Substitutions in an antibody Fv directed at the iron donor protein CyaY

Target, CyaY from Tubulinosematidae: MEKCNFNDSIKETLIKLYEKLFKSPFTSDIDLNNNVLTWKVANIGDYVFNKQSPTKQLWISSPISGPIKFDFVDCKFYNKKSDLFFKKYIRNELSSIKLRHNEK

Starting Fv: VH: QVQLKESGPGLVAPSQSLSITCTVSGFQLTRYYVNWVRQPPGKGLEWLGMIKLFMKTNYNSALKSRLSISKDNSKSQVFLKMNSLHTDDTARYYCARLGNGSAHYWGQGTTLTVSS VL: DIQMTQSPASLSASVGETVTITCRASGNINDEVAWYQQKQGKSPQLLVYYTDFLADGVPSRFSGSGSGTQYSLKINSLQPEDFGSYYCQHTFNDPYTFGGGTKLEIK

Predicted structure:
């Protein structure tokens, strides 16, 4: 029987996110250290993606959409209030960054 | 200031092994990927491979059986090893730091000649 | 492996002209294309990344474009310091293949 657990899932999620954002043309800086991913986006602002062990959550500070928290549910990160999985949230944020770049 | 500098043996006989060291400053190897690229005399650029976070590596498939890339984060050094050298391996060897998937900073390169 | 077919292999142009160098990818590369300039005896320098993003310090007379499998580097109002070799590269998947290069010479 294979189980998913919060600690392994959040680590894998942050590593995969790092690899995706590192290749982004909008990245001015990115760092993954001690379960905190910091992403500086040129001319927009800074993201922080932070593991919160006591609540088993992924906490995010977005310069575009503000703070949001994702619960660990069925091996995925989900926000009930907005009905968003983390993967969709990231796609939405990337689209918004691209839109703001194009307005220049 | 970001800098990279390659150092290697200069001249090596065929069938022997190569070891080139890329010494970096102005950034941490725990935060950035490093590429290796070579250029034979009078020819174009050839991508050799890269080292990523957590010692993960990717190699040019044509050279993979002979290549090894490693790093020592505490010494700020990246290492390129190549076995079973041929005269066709004569080239200038560069290390470069990636950003946005592309090589923003390059070393000056070091020349390897493979000759009897 | 994805190949990058770069053309022309060599090009002569006068100062003030506009030139275009092209690369064709043998497969999908998701717009992950970089362009480098290499002056004789020097290391390559990044000009453009992700198809059309200009690297820091690169003059605005350089621009990149393309989509799908066809990509271009354009140099407007060619200057004496622009002669040298130019290379495209995809960074989509390994190996990160370079194009064969274009030698730009001033008439």
């Amino acid at each position: 029987m294979e189980k998913c657990n919060f600690n392994d899932s959040i680590k894998e999620t942050l590593i995969k996110l790092y690899e995706k954002l590192f290749k982004s043309p909008f990245t001015s800086d990115i760092d993954l250290n001690n379960n905190v991913l910091t992403w500086k986006v040129a001319n927009i602002g800074d993201y922080v993606f932070n593991k919160q062990s006591p609540t088993k959550q992924l906490w995010i500070s977005s310069p575009i959409s503000g703070p949001i928290k994702f619960d660990f549910v069925d091996c995925k990160f989900y926000n009930k209030k907005s009905d968003l999985f983390f993967k969709k949230y990231i796609r939405n944020e990337l689209s918004s960054i691209k839109l703001r770049h194009n307005e220049k | 200031q970001v800098q990279l500098k390659e150092s290697g043996p200069g001249l090596v006989a065929p069938s022997q092994s190569l070891s080139i060291t890329c010494t970096v400053s102005g950034f941490q190897l725990t935060r950035y990927y490093v590429n290796w690229v070579r250029q034979p005399p009078g020819k174009g650029l050839e991508w050799l491979g890269m080292i990523k976070l957590f010692m993960k590596t990717n190699y040019n498939s044509a050279l993979k059986s002979r290549l090894s890339i490693s790093k020592d984060n505490s010494k700020s050094q990246v290492f390129l090893k190549m076995n079973s050298l041929h005269t066709d391996d004569t080239a200038r060897y560069y290390c470069a730091r990636l950003g946005n998937g592309s090589a923003h900073y390059w070393g000056q390169g070091t020349t390897l000649t493979v000759s009897s | 492996d994805i190949q990058m077919t770069q053309s022309p292999a060599s090009l002569s142009a006068s100062v003030g002209e506009t030139v275009t160098i092209t690369c064709r990818a043998s497969g999908n590369i998701n717009d992950e294309v970089a362009w480098y300039q290499q002056k004789q005896g020097k290391s390559p320098q990044l000009l453009v990344y992700y198809t059309d993003f200009l690297a820091d310090g690169v003059p605005s007379r350089f621009s990149g474009s393309g989509s799908g499998t066809q990509y271009s580097l354009k140099i407007n109002s060619l200057q004496p310091e622009d002669f040298g070799s130019y290379y495209c590269q995809h960074t989509f998947n390994d190996p990160y293949t370079f194009g064969g290069g274009t030698k730009l010479e001033i008439k």

The site runs from a target helix bearing I15, Y18, E19, F22 and K23, through the S24–T27 loop, into the S28–L32 strand, with helical K98 and H101 nearby. Binder residues are labelled heavy or light, and numbering is sequential along each chain. Nothing here has been tested experimentally: all structures and changes in binding are computed predictions. Each mutant is made from, and compared with, the current lead, initially the starting Fv.

The first mutant combines heavy G101R with light Y49R, Y50M and F53G. The glycine grazes target F22 and K23, while all three aromatics lie against target P25, with light F53 also reaching target F26 and H101. Under these substitutions, predicted affinity goes down sharply. No reliable binding mode emerges, plausibly because the rings surrounding the proline are gone.

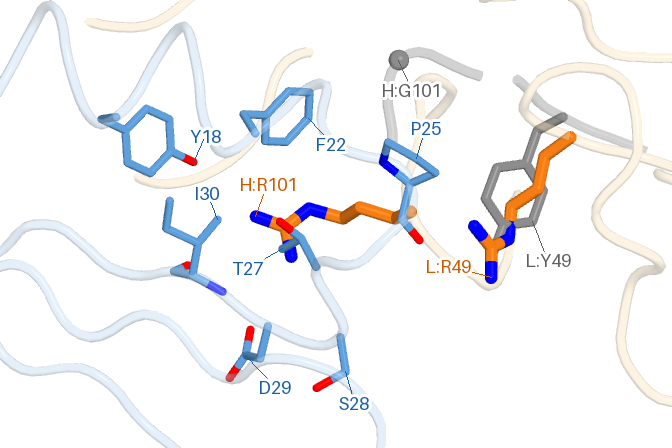
Heavy G101R and light Y49R are overlaid on the lead's pose near target F22, P25 and T27, with old side chains gray, new ones orange and target residues blue. These views use one predicted model apiece and draw its polar contacts as dashes; some don't hold up in repeat predictions, and the text doesn't count them.

Heavy L98E and N100P alter CDR-H3, where the leucine rests on target F22 and the asparagine hydrogen-bonds to the backbone of target F22, S24 and T27. The pair boosts predicted affinity, and this mutant becomes the current lead. Heavy E98 keeps the packing and adds a salt bridge to target K23, which trades its bonds with light E32 and F92 for one with light Y96. Heavy P100 lies against target F22 and T27. The new charge pair and packing may together outweigh the lost bonds.

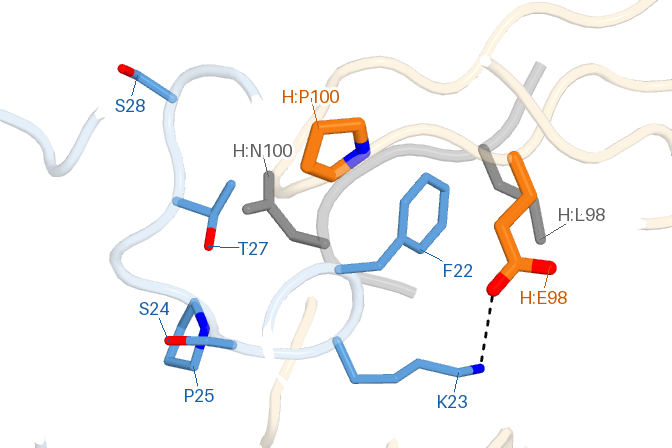
Heavy N100P and L98E are shown with target F22, K23, S24 and T27.

Heavy V34I, L53S, G99F and P100N come next. The valine has no stable target contact, the leucine meets target Y18, the glycine skims target F22, and the proline covers target F22 and T27. In this binder, the set greatly reduces modelled binding. The complex is too uncertain for its contacts to identify a cause.

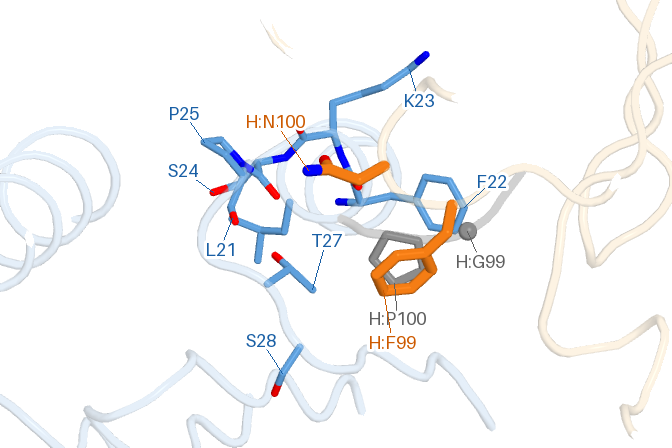
Heavy P100N and G99F are overlaid on the lead's pose beside target F22, T27 and S28.

Heavy R31L and Y33V accompany light Y49W and Y96E. The arginine forms salt bridges with target D29 and D31, and heavy Y33 contacts target Y18 and F22; light Y49 and Y96 meet target P25 and K23, respectively. Under these changes, computed affinity falls steeply. No dependable pose remains, and the loss of a positive charge facing the acidic strand is one likely contributor.

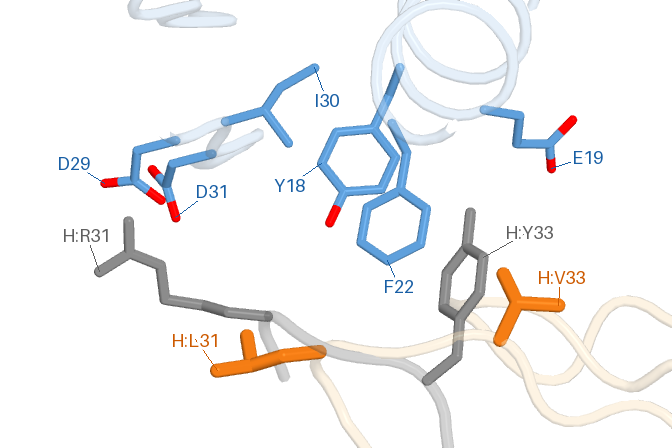
Heavy R31L and Y33V are shown with target Y18, F22, D29 and D31.

Heavy L53K, F54L and E98Q with light Y49I replace residues touching target Y18, I15, F22 and P25, respectively; the glutamate also pairs with target K23. The combination severely compromises predicted affinity. The Fv cannot be placed with confidence, perhaps because two aromatic rings and a salt bridge disappear at once.

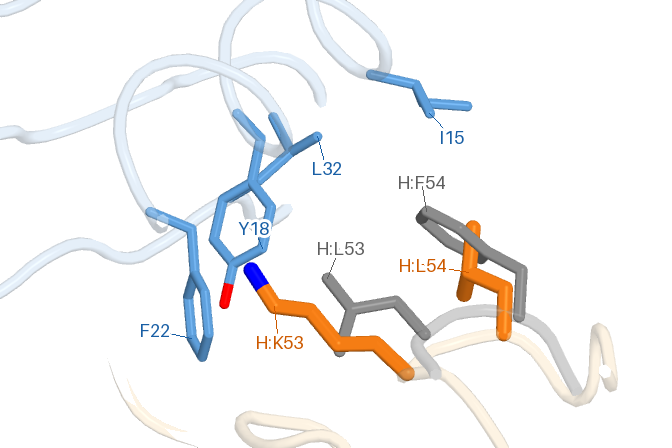
Heavy L53K and F54L are overlaid on the lead's pose near target I15, Y18 and L32.

Heavy Y33W and E98Y enlarge two residues lying against target F22, the first also touching target Y18 and the second pairing with target K23. In this binder, they leave predicted binding about the same, and the current lead is kept. Heavy W33 adds contact with target E19, whereas heavy Y98 only brushes target F22. Light E32 regains target K23 and heavy Y32 engages target F22 and D29, which may offset the lost glutamate.

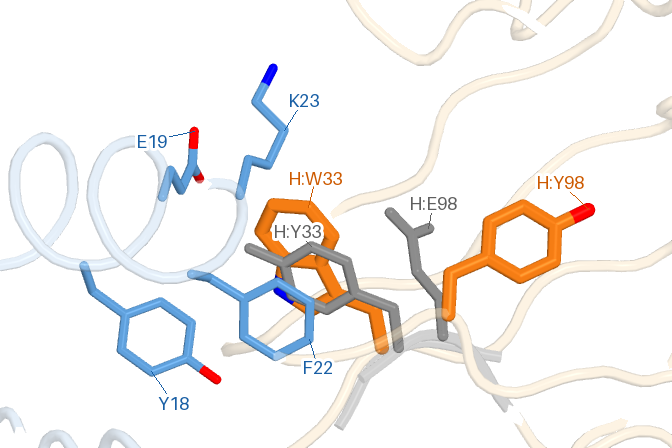
Heavy Y33W and E98Y are shown with target Y18, E19, F22 and K23.

Heavy Y32G, F54I and G101V are combined with light F53Q. The tyrosine has no lasting contact and the glycine skims target S24 and T27, while heavy F54 meets target I15 and light F53 meets target P25, F26 and H101. Under this set, expected affinity drops a long way. The binding mode is unresolved; removing phenylalanines from both ends of the site could account for that.

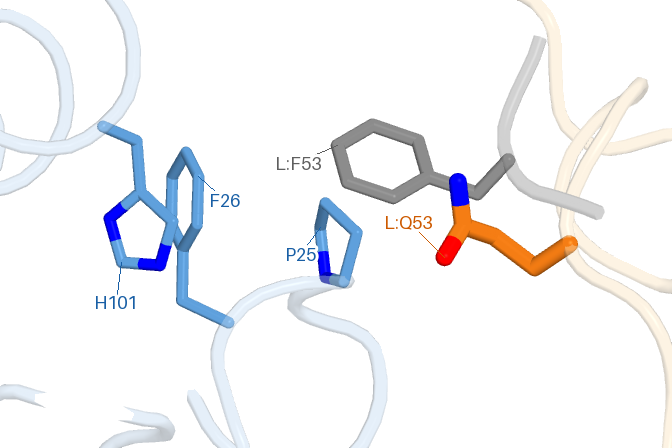
Light F53Q is shown with target P25, F26 and H101.

Heavy F54S and light Y96R replace the ring on target I15 and a hydrogen-bond partner of target K23. The pair badly compromises modelled affinity. No clear pose results. Serine probably leaves a hydrophobic patch uncovered, and arginine may repel the target lysine.

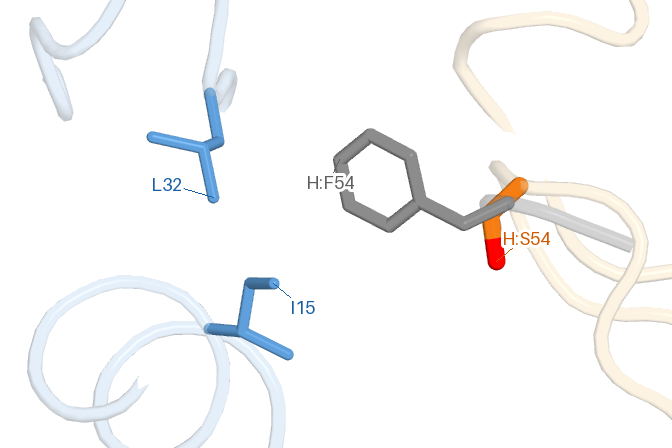
Heavy F54S is overlaid on the lead's pose beside target I15 and L32.

Heavy G101F and light T91D change a glycine at the fringe of target S24 and T27 and a threonine whose backbone hydrogen-bonds to target K23. In this binder, they strongly reduce predicted binding. New contacts cannot be assigned, but every mutant so far that replaces heavy G101 fares poorly, suggesting limited room or a need for its flexibility.

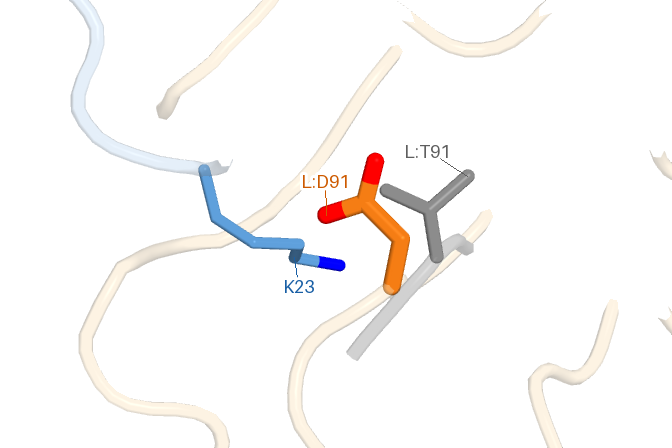
Light T91D is shown with target K23.

Heavy Y33F, G99F and P100N are joined by light D31L. All three heavy residues border target F22, with the tyrosine also on target Y18 and the proline on target T27; light D31 makes no consistent contact. Under these substitutions, predicted affinity goes up, and the mutant becomes the current lead. Heavy F99 spreads over target F22, T27 and S28, heavy N100 restores its hydrogen bonds to the target backbone, and heavy F33 adds target E19. Light L31 only grazes target K98, while target K23 switches its salt bridge from heavy E98 to light E32. Combining packing with hydrogen bonding in CDR-H3 probably helps, although no substitution is isolated. The earlier poor result with heavy G99F and P100N therefore seems to depend on their companions, there heavy V34I and L53S.

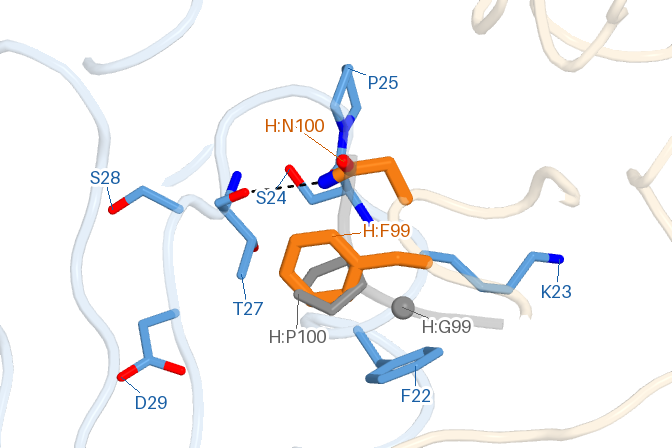
Heavy P100N and G99F are shown with target F22, S24, P25, T27 and S28.

Heavy R31K and L53A alter two neighbours of target Y18, the arginine also bonding to target D29, I30 and D31. The pair boosts computed affinity and is carried forward in the current lead. Heavy K31 keeps the salt bridges but loses the bond to target I30. Heavy A53 scarcely reaches target Y18, and heavy F54 now settles against target Y18 and L32. The smaller alanine may let the adjacent ring seat more fully.

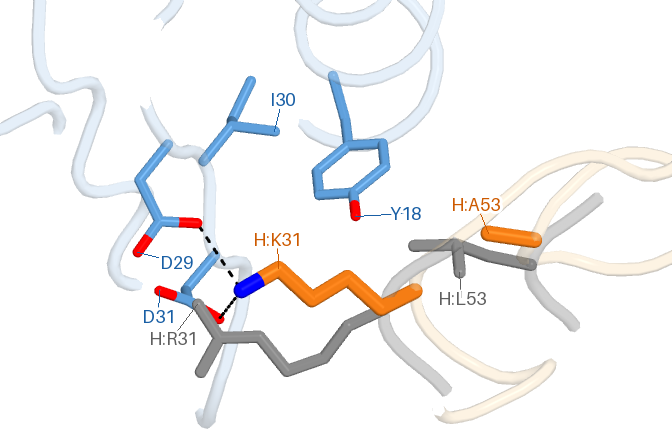
Heavy R31K and L53A are shown with target Y18, D29, I30 and D31.

Light E32W and Y49R replace the salt-bridge partner of target K23 and a ring against target P25. In this binder, they are predicted to reduce binding greatly. The complex is poorly defined, consistent with losing both charge pairing and aromatic packing.

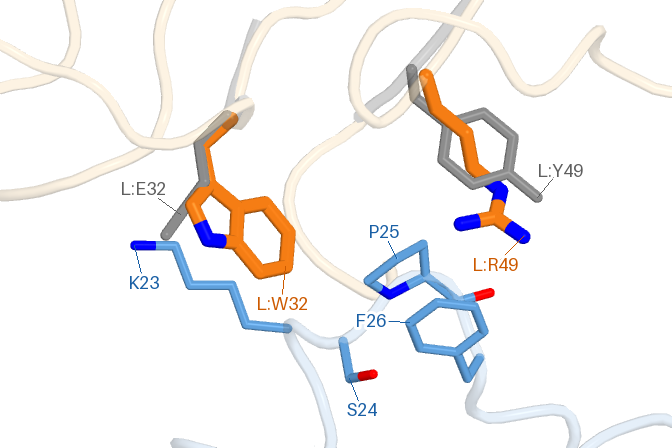
Light E32W and Y49R are overlaid on the lead's pose near target K23, P25 and F26.

Heavy F99I and N100K change the ring over target F22, T27 and S28 and the asparagine bonded to the target backbone. Under this pair, modelled affinity goes down. Heavy I99 retains only target F22. Heavy K100 keeps the main-chain bond to target F22 and the contact with target P25, but loses the bonds to target S24 and T27. Both changes appear to loosen the hold on the loop.

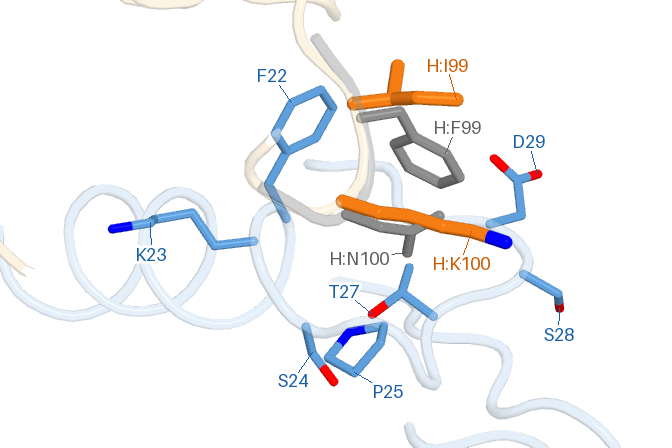
Heavy N100K and F99I are shown with target F22, S24, T27 and S28.

Heavy Y32K and light F53V replace rings that contact target F22 and the target P25, F26 and H101 patch, respectively. The pair markedly compromises predicted affinity. Heavy K32 still meets target F22, but light V53 makes no persistent contact, and heavy K31 loses its salt bridge to target D29. Valine is probably too short to span the patch, and the added lysine may disturb its like-charged neighbour.

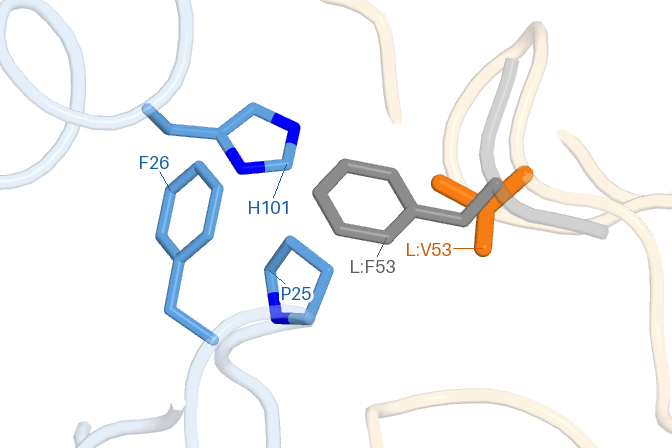
Light F53V is shown with target P25, F26 and H101.

Heavy F33Y and A53N add polar groups to a ring on target E19 and F22 and to a small residue just within reach of target Y18. In this binder, they sharply reduce computed binding. Both new side chains contact target Y18, the asparagine through a hydrogen bond, while heavy K31 and F54 lose their contacts with it. The new interactions seem to displace more useful ones.

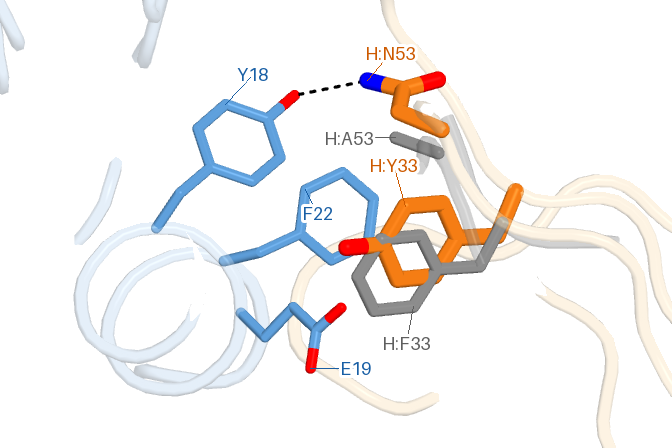
Heavy F33Y and A53N are shown with target Y18, E19 and F22.

Heavy K56Y, F99H and G101E accompany light Y49L. The lysine brushes target E19, the phenylalanine covers target F22, T27 and S28, the glycine skims target F22 and K23, and the tyrosine meets target P25. Under these changes, predicted affinity falls far. No trustworthy arrangement is found; more polar groups around target F22 may be unfavourable.

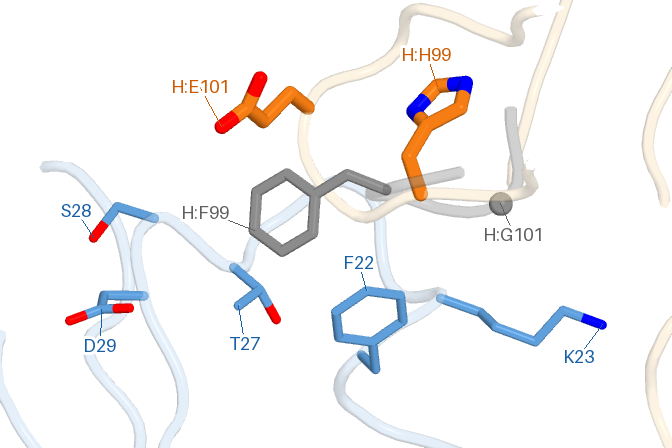
Heavy F99H and G101E are shown with target F22, K23, T27 and S28.

Heavy E98M and N100D replace a glutamate now only grazing target F22 and the asparagine bonded to target F22, S24 and T27. The pair severely compromises expected affinity. The pose is uncertain, but aspartate lacks the amide that can donate hydrogen bonds to backbone carbonyls, a plausible cause that cannot be separated from the methionine's effect.

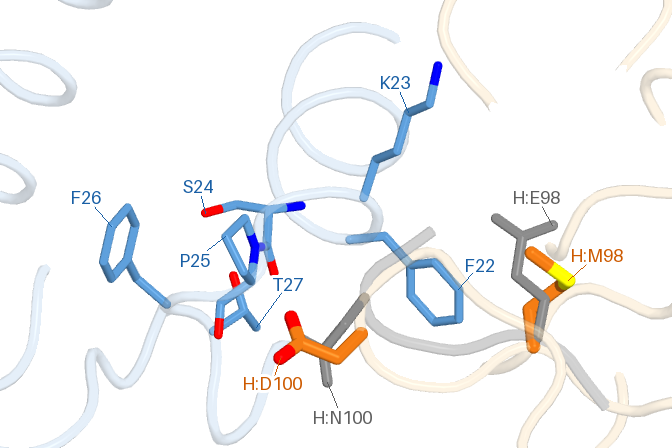
Heavy N100D and E98M are overlaid on the lead's pose near target F22, K23, S24 and T27.

The best design overall carries heavy R31K, Y33F, L53A, L98E and G99F with light D31L, and has asparagine restored at heavy 100. It is predicted to bind far better than the starting Fv, and its interface is modelled with confidence.

Final Fv: VH: QVQLKESGPGLVAPSQSLSITCTVSGFQLTKYFVNWVRQPPGKGLEWLGMIKAFMKTNYNSALKSRLSISKDNSKSQVFLKMNSLHTDDTARYYCAREFNGSAHYWGQGTTLTVSS VL: DIQMTQSPASLSASVGETVTITCRASGNINLEVAWYQQKQGKSPQLLVYYTDFLADGVPSRFSGSGSGTQYSLKINSLQPEDFGSYYCQHTFNDPYTFGGGTKLEIK

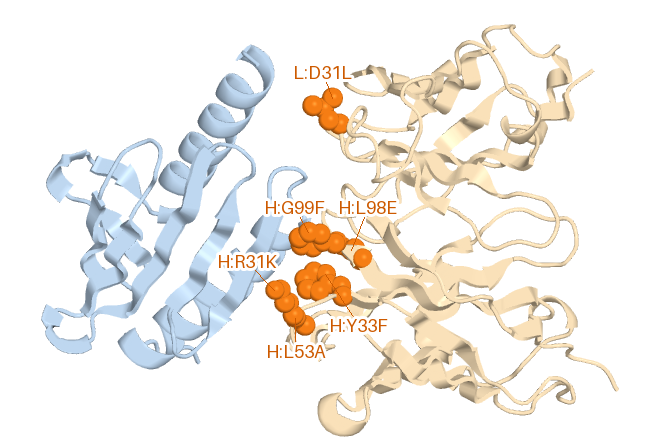
The final complex is shown with the target pale blue, the binder pale orange and side chains that differ from the start as orange spheres.

The predictions favour aromatic cover across this site. Heavy Y32, F33 and F99 surround target F22, and light Y49, Y50 and F53 gather on target P25, with the last extending to target F26 and H101. Heavy F54 covers target I15, Y18 and L32, apparently helped by a small nonpolar residue at heavy 53. Among polar contacts, they favour asparagine at heavy 100 for the target loop backbone, a positive charge at heavy 31 for target D29 and D31, heavy K52 opposite target E19, and light E32 with the backbone of light T91 and F92 around target K23. Heavy E98 and light L31 are retained but make little direct contact in the end.

The predictions disfavour replacing heavy F54, light Y49 or light F53, putting polar residues at heavy 53, adding a side chain at heavy G101, placing a charge at heavy 100, and removing the charges at heavy 31 or light 32. Because every mutant carries several substitutions, these preferences are inferred from combinations.